Antibody mutations against a Cupriavidus endopeptidase

Target, a Cupriavidus endopeptidase (possibly one domain of it): MNGYDPTDIRAQERARHEQARKGEHDQRVLLDDVSRLMSRKEGRRFVRHLLGAAGTYQSCFSTNALQMAHSEGKREIGQYLLVLIQQACPERYLEMLSEHMKDERSSDRPNAN

Starting antibody Fv: VH: QVQLVQSGAEVKKPGSSVKVSCKASGGTFSKAYYSWVRQAPGQGLEWMGWIIDKTGEINYAQKFQGRVIITADESSNTAYMELNSLKSEDTAVYYCAKNDLIKIKKNLYLIDIDSQIWGQGTMVTVSS VL: DIVLTQTPLSLPVSLGDQASISCRSSQSRLFKNVNNLLHWYLQKPGQSPKLLIYKVSNRASGVPDRFSGSGSGTDFTLKISRVEAEDLGVYFCSQLVLFISQTFGAGTKLELK

Here is the predicted structure of the unmutated complex.
């Protein structure tokens, strides 16, 4: 026996506690990384591009069920990115948007949303 | 104390439009987040869209895209919601809600979630 | 896209009872470690909704300490330790993704037996 006993409730509780600690640490690292990325203009431009590419702001309706499922999957990733921003640095979203509107006035490029 | 006062009840025919106003009174604010939520009789709450009155940025619930127009007039502290092509299913009480924006730095704002206040609601009845 | 399922839809109580209301999100497990997006509202009879709990567990200003919120991931709970007459009404859970969208559960009516 390599030390694990599935009937040992105390050991199972310790294992769950350790996994929860690791999950909290990993989430904190992720949110810190998102904050750092969003703190720089080039990072905000990259995130804005990803949100557009994911179709985050677009309807996913399609008469083809497989195409609709594909589009919903992409949109879910964009929504997850928005949720990460909201958790880490919600103030940076408005900053990102303001920069996008300024860029559109300067360049006469199509609105990328 | 800031209050949101909405325009009065309206009775409309199918196919027409309605425009509901929501005026913030008892104070002056330069930046706010306005949202619109409706409630059909005996039903739950349904989000319609939001606007940031200073920047003009908007977003609409997908269900209302193409039928709803949300605007704001910062000079009068009033937000508006217009719903077009009315159907009997649009019979509901329409609420506006407002949150303050907290300026952290130039171009850096947070929504103050705890600041939220609601208007009294506007009954819109759509019947033939 | 996100569905919030509240249970029960009707909760008959006597004054002084403890009450518990559940809210479950349809979000995928991708959002498992994301919290702080879930809010609770109370709509008393004939009144506008009012924010009760924000970001899972924070009481809004003026809300008595008999109200508490908890949960994480996709499962959330509102508890009232001792129901008073002014607590009667409909409770809604809501998810707010900043500057993007808001979703409401169907509501739980807290009413006298």
């Amino acid at each position: 026996m390599n030390g694990y006993d599935p009937t040992d409730i105390r050991a199972q509780e310790r294992a769950r506690h350790e996994q929860a600690r690791k999950g909290e640490h990993d989430q904190r690292v992720l949110l810190d990384d998102v904050s750092r990325l969003m703190s720089r203009k080039e990072g905000r431009r990259f995130v804005r591009h990803l949100l557009g590419a994911a179709g985050t702001y677009q309807s996913c309706f399609s008469t083809n069920a497989l195409q609709m499922a594909h589009s919903e999957g992409k949109r879910e990733i964009g929504q997850y990115l928005l949720v990460l921003i909201q958790q880490a640095c919600p103030e940076r979203y408005l900053e990102m948007l303001s920069e996008h509107m300024k860029d559109e006035r300067s360049s006469d490029r199509p609105n990328a949303n | 104390q800031v209050q949101l006062v909405q325009s009065g009840a309206e009775v409309k025919k199918p196919g027409s439009s309605v425009k509901v106003s929501c005026k913030a009174s008892g104070g002056t604010f330069s930046k706010a987040y306005y949202s619109w939520v409706r409630q059909a009789p005996g039903q739950g709450l349904e989000w319609m869209g939001w606007i940031i009155d200073k920047t003009g940025e908007i977003n609409y619930a997908q269900k209302f895209q193409g039928r709803v127009i949300i605007t704001a007039d910062e000079s009068s502290n009033t937000a508006y919601m217009e719903l077009n092509s009315l159907k009997s299913e649009d019979t509901a009480v329409y609420y506006c809600a407002k949150n303050d924006l907290i300026k952290i730095k130039k171009n850096l704002y947070l929504i103050d979630i705890d600041s939220q206040i609601w208007g009294q609601g506007t009954m819109v009845t759509v019947s033939s | 896209d996100i569905v919030l399922t509240q249970t029960p839809l009707s909760l008959p109580v006597s004054l002084g009872d403890q009450a518990s209301i559940s809210c479950r999100s349809s979000q995928s497990r991708l959002f498992k470690n994301v919290n702080n997006l879930l809010h609770w509202y109370l709509q008393k009879p004939g009144q506008s909704p009012k924010l009760l709990i924000y970001k899972v567990s924070n009481r809004a200003s003026g809300v008595p300490d008999r109200f508490s919120g908890s949960g994480s991931g996709t499962d959330f709970t509102l508890k009232i330790s001792r129901v008073e007459a002014e607590d009667l009404g409909v409770y809604f859970c809501s998810q707010l993704v900043l500057f993007i969208s808001q979703t409401f559960g169907a509501g739980t009516k807290l009413e006298l037996k």

The site is mostly helical, running from Arg75 to Lys102, with contributions from Gln27 and the Tyr57–Cys60 loop. The light chain (LC) mainly covers Glu76 to Gln87, and the heavy chain (HC) Pro90 to Leu97. Antibody residues are marked HC or LC and numbered sequentially along each chain; unmarked residues are the target's.

Nothing here is measured: every structure and outcome is a prediction. Each mutant is built on and compared with the incumbent, the best design so far.

1. Problem: Is LC L98H, in CDR-L3, a predicted improvement or a regression from the starting design? Solution: A regression, so it is dropped. LC Leu98 rests against Gln86 and hydrogen-bonds to it through its backbone. Polar histidine may fit less well, but the mutant's placement is too uncertain to tell.

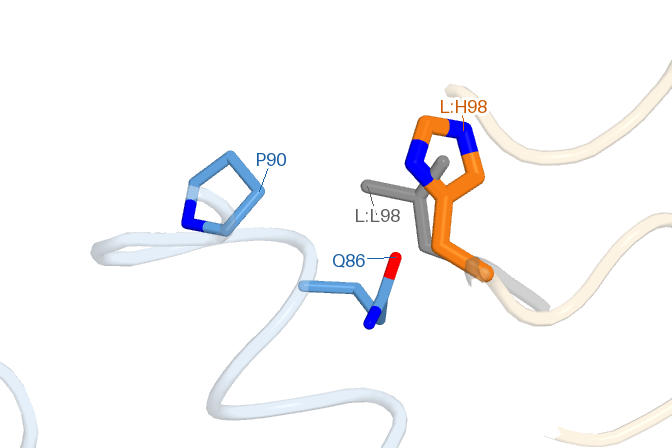
LC L98H beside Gln86 and Pro90, with the old side chain gray, the new one orange and target residues blue. These views use one predicted model apiece and draw its polar contacts as dashes; the text counts only contacts that most of the models share.

2. Problem: True or false: LC F31L/I100F is predicted to bind less tightly than the incumbent. Solution: True, by a wide margin. LC Phe31 in CDR-L1 lies across Glu76, Gln79, Tyr80 and Val83, while LC Ile100 in CDR-L3 meets Tyr57 and Leu82. Shrinking the first or enlarging the second could spoil the fit; no reliable pose emerges to show which.

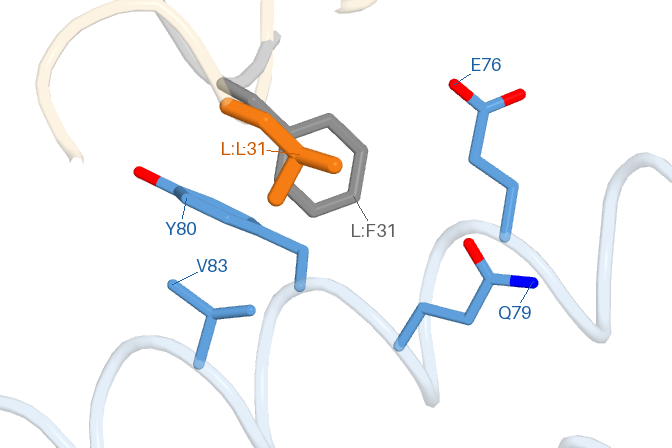
LC F31L with Glu76, Gln79, Tyr80 and Val83.

3. Problem: In which direction does HC N107I, in CDR-H3, push predicted binding? Solution: Downward. HC Asn107 only grazes Glu95 and Ser98. Isoleucine leans on Glu95, but HC Tyr109 loses Leu94 and LC Asn33 loses Gln27. A branched, greasy side chain may sit awkwardly on this polar patch.

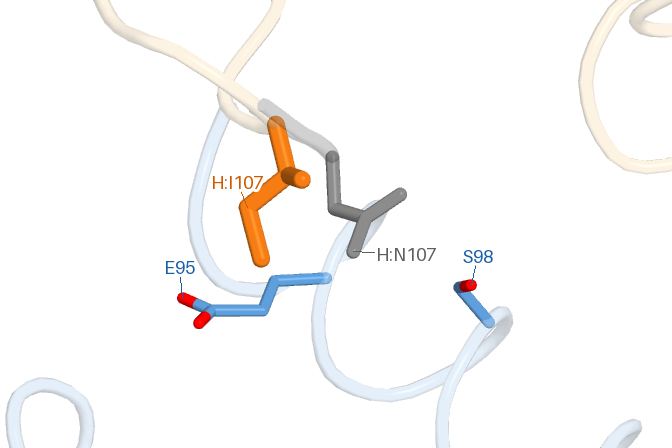
HC N107I with Glu95 and Ser98.

4. Problem: True or false: LC S28F/N33K, in CDR-L1, would cost predicted binding. Solution: True, binding is lost. Phenylalanine touches Glu76 but cannot keep the serine's hydrogen bond, and lysine leaves Gln27 to merely brush Gln87. LC Phe31 also loses Glu76, and LC Val34 loses Tyr80. Either mutation could be responsible.

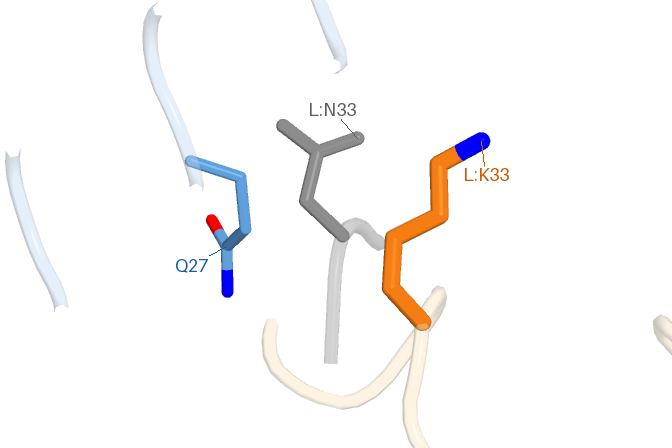
LC N33K with Gln27.

5. Problem: Does HC L110R/LC F31L improve or worsen predicted binding? Solution: Neither; it performs on par and is set aside. Arginine in CDR-H3 gives up leucine's packing against Pro90 and Glu91, forming no salt bridge. LC Leu31 keeps Tyr80 and Val83, while LC Leu30 picks up Glu76. This tolerance casts suspicion on LC I100F in mutant 2, without isolating it.

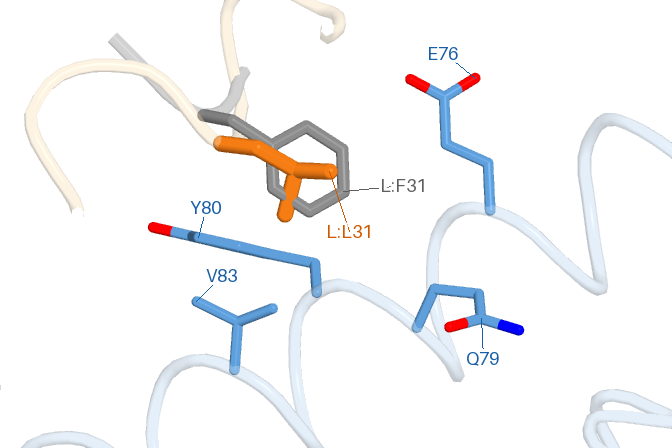
LC F31L with Glu76, Gln79, Tyr80 and Val83.

6. Problem: True or false: HC L108Q/LC L37Y binds less tightly in the prediction. Solution: False; it binds more tightly and becomes the incumbent. HC Gln108 keeps leucine's contacts with Glu91, Arg92 and Glu95 and adds a hydrogen bond to Glu95, as suits a charged surface. LC Tyr37 gives up Val83 but hydrogen-bonds to the Gln86 backbone. HC Asn107 also gains a backbone-to-backbone hydrogen bond with Glu95. The credit belongs to the pair.

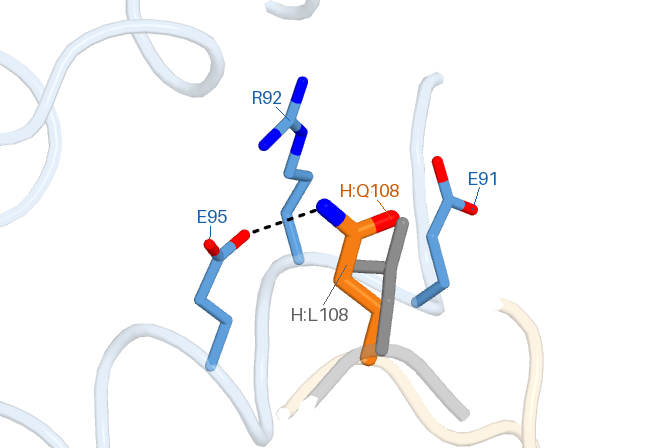
HC L108Q with Glu91, Arg92 and Glu95.

7. Problem: Which way does LC I100V move predicted binding? Solution: Upward, and it is carried forward. In the incumbent, LC Ile100 contacts only Leu82. Valine reaches Tyr57, Leu82 and Tyr93, and LC Val97 gains Leu82 too. The smaller side chain probably lets CDR-L3 settle closer to this hydrophobic patch.

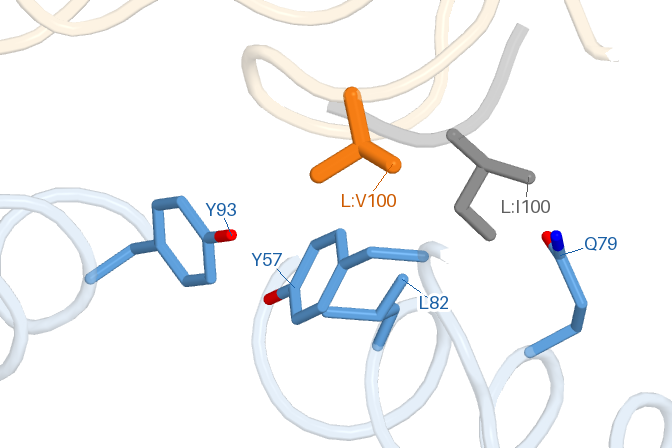
LC I100V with Tyr57, Gln79, Leu82 and Tyr93.

8. Problem: True or false: HC Q108L/LC Y37T would sacrifice some predicted binding. Solution: True. Leucine still lies against Glu91, Arg92 and Glu95, but both HC Gln108's and HC Asn107's hydrogen bonds to Glu95 disappear. Short LC Thr37 scarcely reaches the target, where tyrosine had settled against Gln86 and Gln87. Either loss may matter.

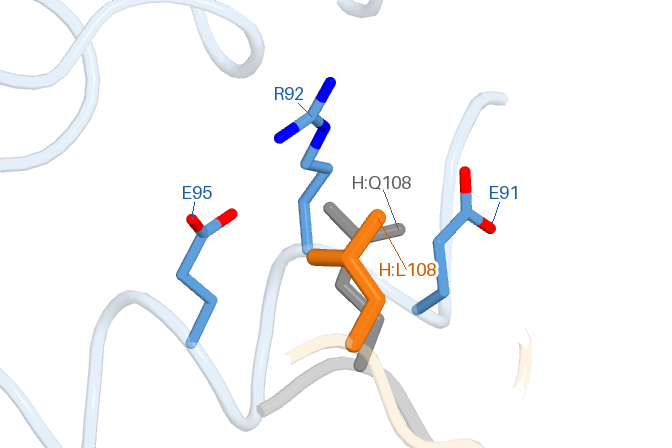
HC Q108L with Glu91, Arg92 and Glu95.

9. Problem: Is HC T55V, in CDR-H2, a predicted step forward or back? Solution: Neither, so the incumbent stays. HC Thr55 only skims Met101, and the similarly shaped valine makes no lasting contact, so little is at stake in this pose.

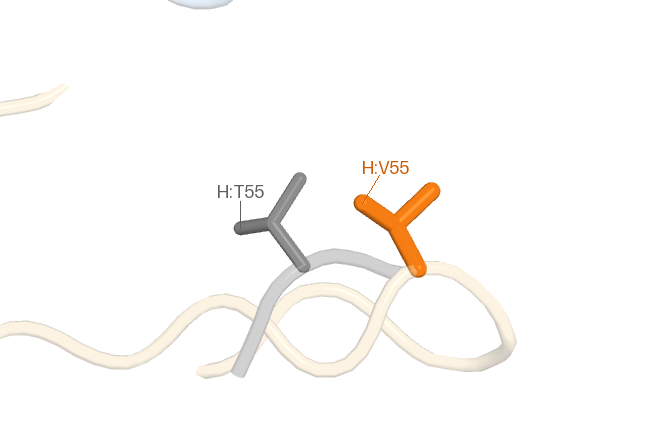
HC T55V, with no target residue close enough to draw.

10. Problem: True or false: HC N107E/LC L30D is expected to bind less tightly. Solution: False; binding is roughly equal, and neither mutation is kept. HC Glu107 retains the backbone bond with Glu95 and adds a hydrogen bond to Ser98. LC Asp30 largely gives up leucine's contact with Tyr80, and LC Phe31 loses Val83. Gains and losses may cancel.

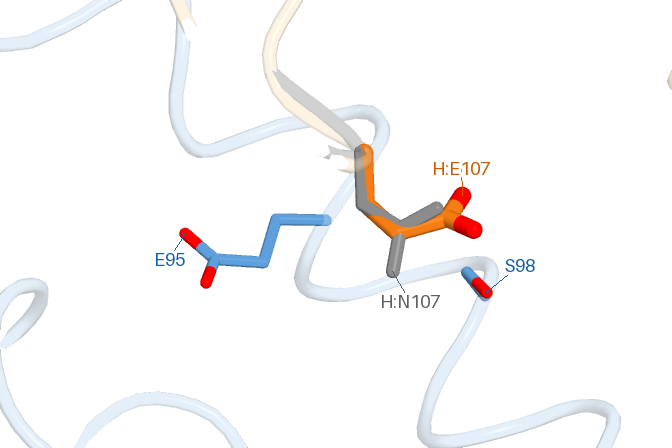
HC N107E with Glu95 and Ser98.

11. Problem: In which direction does HC I104S/L110I, in CDR-H3, push predicted binding? Solution: Downward. Serine loses isoleucine's contact with Glu91, and HC Ile110 keeps Glu91 but not Pro90. HC Asn107 also lets go of Glu95, backbone bond included. The pair may unsettle the whole loop.

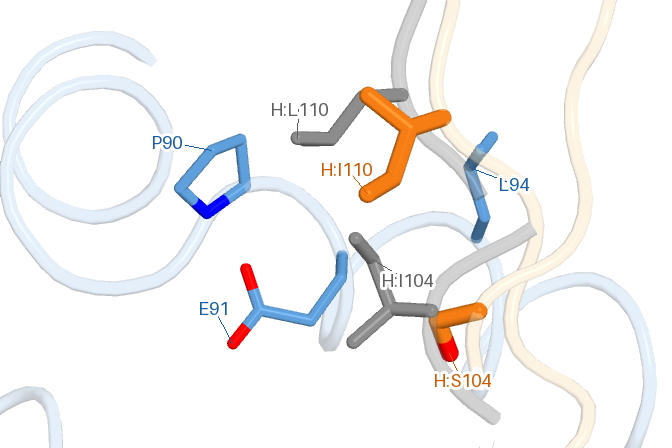
HC I104S/L110I with Pro90, Glu91 and Leu94.

12. Problem: True or false: HC T55K would cost predicted binding. Solution: False; binding is retained, and the incumbent stands. Threonine's faint touch on Met101 goes, and lysine finds no steady partner, so its charge apparently adds nothing.

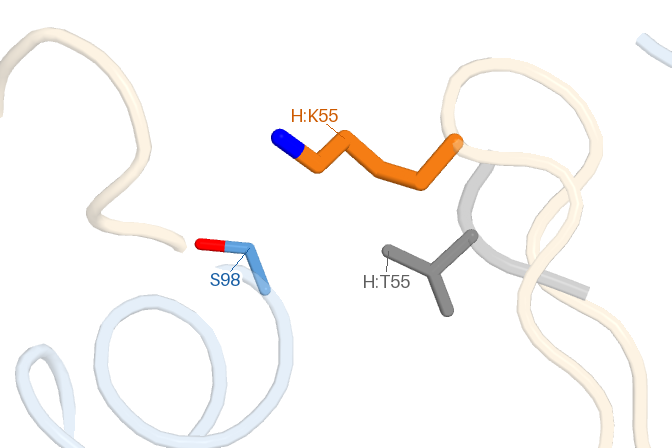
HC T55K near Ser98.

13. Problem: Is HC N107G a predicted improvement or a regression? Solution: Neither, and it is not kept. Glycine loses asparagine's packing against Glu95 but preserves the backbone bond. The main chain seems to do the work here, although isoleucine's earlier setback shows that the side chain can matter.

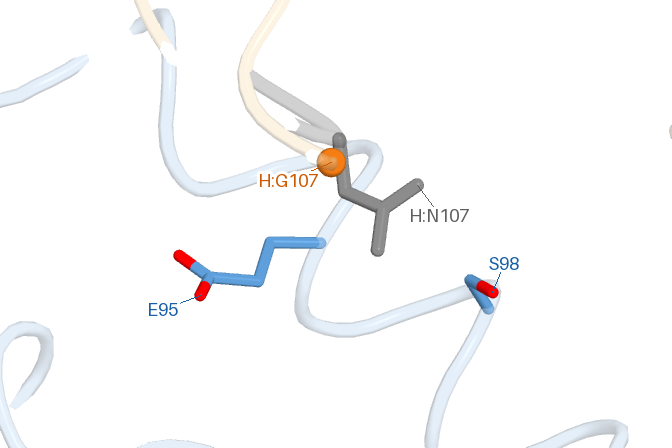
HC N107G with Glu95 and Ser98.

14. Problem: True or false: LC Y37D, in CDR-L1, is modelled to bind less tightly. Solution: False; it is about level, and tyrosine stays. Aspartate keeps Gln86 and loses Gln87. The ring thus appears dispensable, which points toward HC position 108 in mutants 6 and 8, though it is never changed alone.

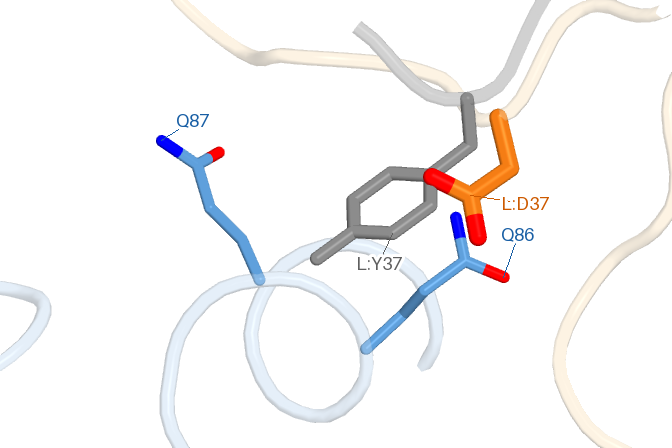
LC Y37D with Gln86 and Gln87.

15. Problem: Where does HC E57I, in CDR-H2, take predicted binding? Solution: Nowhere; it stays put, as does the incumbent. Glutamate already rests on Leu97, and isoleucine adds Met101. The hydrophobic match looks better, but the contacts do not explain why it earns nothing.

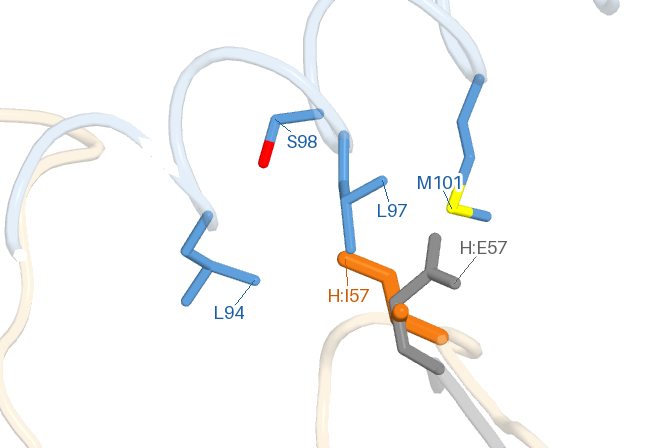
HC E57I with Leu94, Leu97, Ser98 and Met101.

16. Problem: True or false: HC T55V/LC V97L would give up predicted binding. Solution: False; it gains binding and becomes the incumbent. LC Leu97 keeps Val83, releases Leu82, and the pose shifts. HC Val55 now nestles against hydrophobic Leu97 and Met101, HC Ile52 reaches Tyr93, HC Asn59 reaches Tyr57 and HC Gln62 reaches Arg75, while HC Ile104 leaves Glu91. Since HC T55V alone is neutral, the larger CDR-L3 side chain probably drives the shift, perhaps helped by the valine.

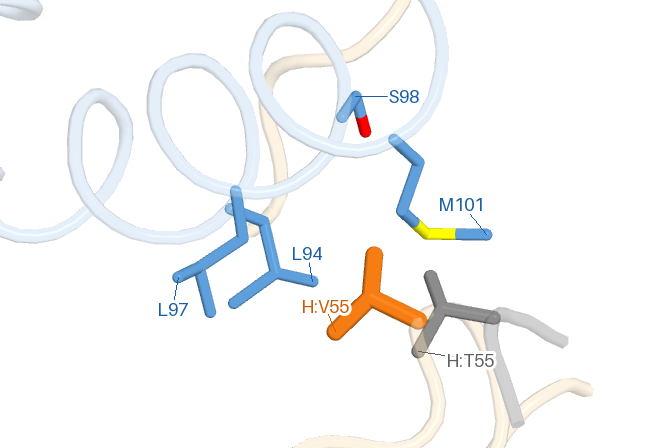
HC T55V with Leu94, Leu97, Ser98 and Met101.

17. Problem: Is HC L110V a predicted advance or a setback? Solution: Neither, so leucine stays. Valine holds Glu91 but loses Pro90, and HC Asn107 no longer packs against Glu95. As with arginine earlier, the Pro90 contact seems expendable.

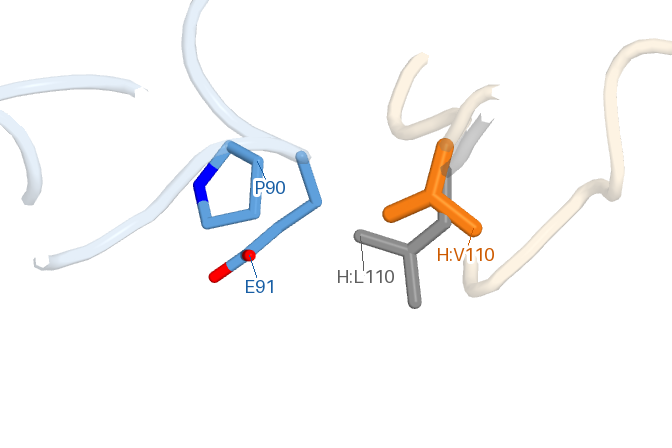
HC L110V with Pro90 and Glu91.

The best design is mutant 16, carrying HC T55V/L108Q and LC L37Y/V97L/I100V. Its predicted binding is far better than the starting design's, with moderate confidence in the modelled interface.

Final sequence: VH: QVQLVQSGAEVKKPGSSVKVSCKASGGTFSKAYYSWVRQAPGQGLEWMGWIIDKVGEINYAQKFQGRVIITADESSNTAYMELNSLKSEDTAVYYCAKNDLIKIKKNQYLIDIDSQIWGQGTMVTVSS VL: DIVLTQTPLSLPVSLGDQASISCRSSQSRLFKNVNNYLHWYLQKPGQSPKLLIYKVSNRASGVPDRFSGSGSGTDFTLKISRVEAEDLGVYFCSQLLLFVSQTFGAGTKLELK

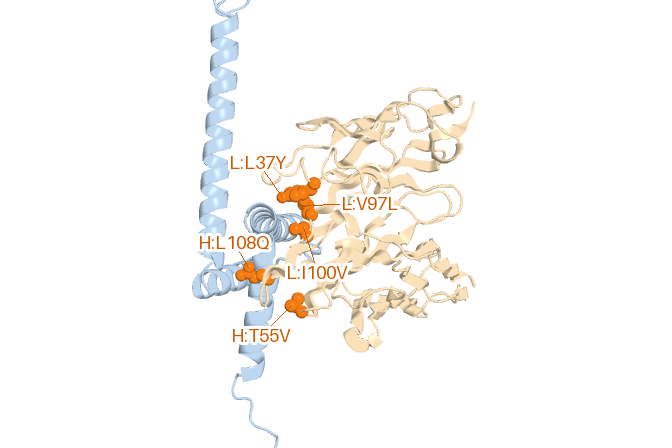
The final complex, with the target pale blue, the antibody pale orange and side chains that differ from the start as orange spheres.

What does this target want from a binder? The predictions favor a close hydrophobic fit from CDR-L3: leucine at LC 97 against Val83, leucine at LC 98 against Gln86, phenylalanine at LC 99 over Pro90 and Tyr93, and compact valine at LC 100 beside Leu82. They also favor nonpolar cover for Tyr80 and Val83 from LC 31, and for Leu97 and Met101 from HC 55 once the pose brings it within reach.

On the charged surfaces, the predictions favor hydrogen bonds: to Glu95 from glutamine at HC 108 and the backbone of HC 107, and probably to Glu76 from serine at LC 28. HC 57, HC 110 and LC 37 allow some variety.

Avoid histidine at LC 98 and isoleucine at HC 107, each of which lowers predicted binding alone. Be wary of phenylalanine at LC 100, of LC S28F/N33K and of HC I104S/L110I, where the predicted losses come from paired mutations.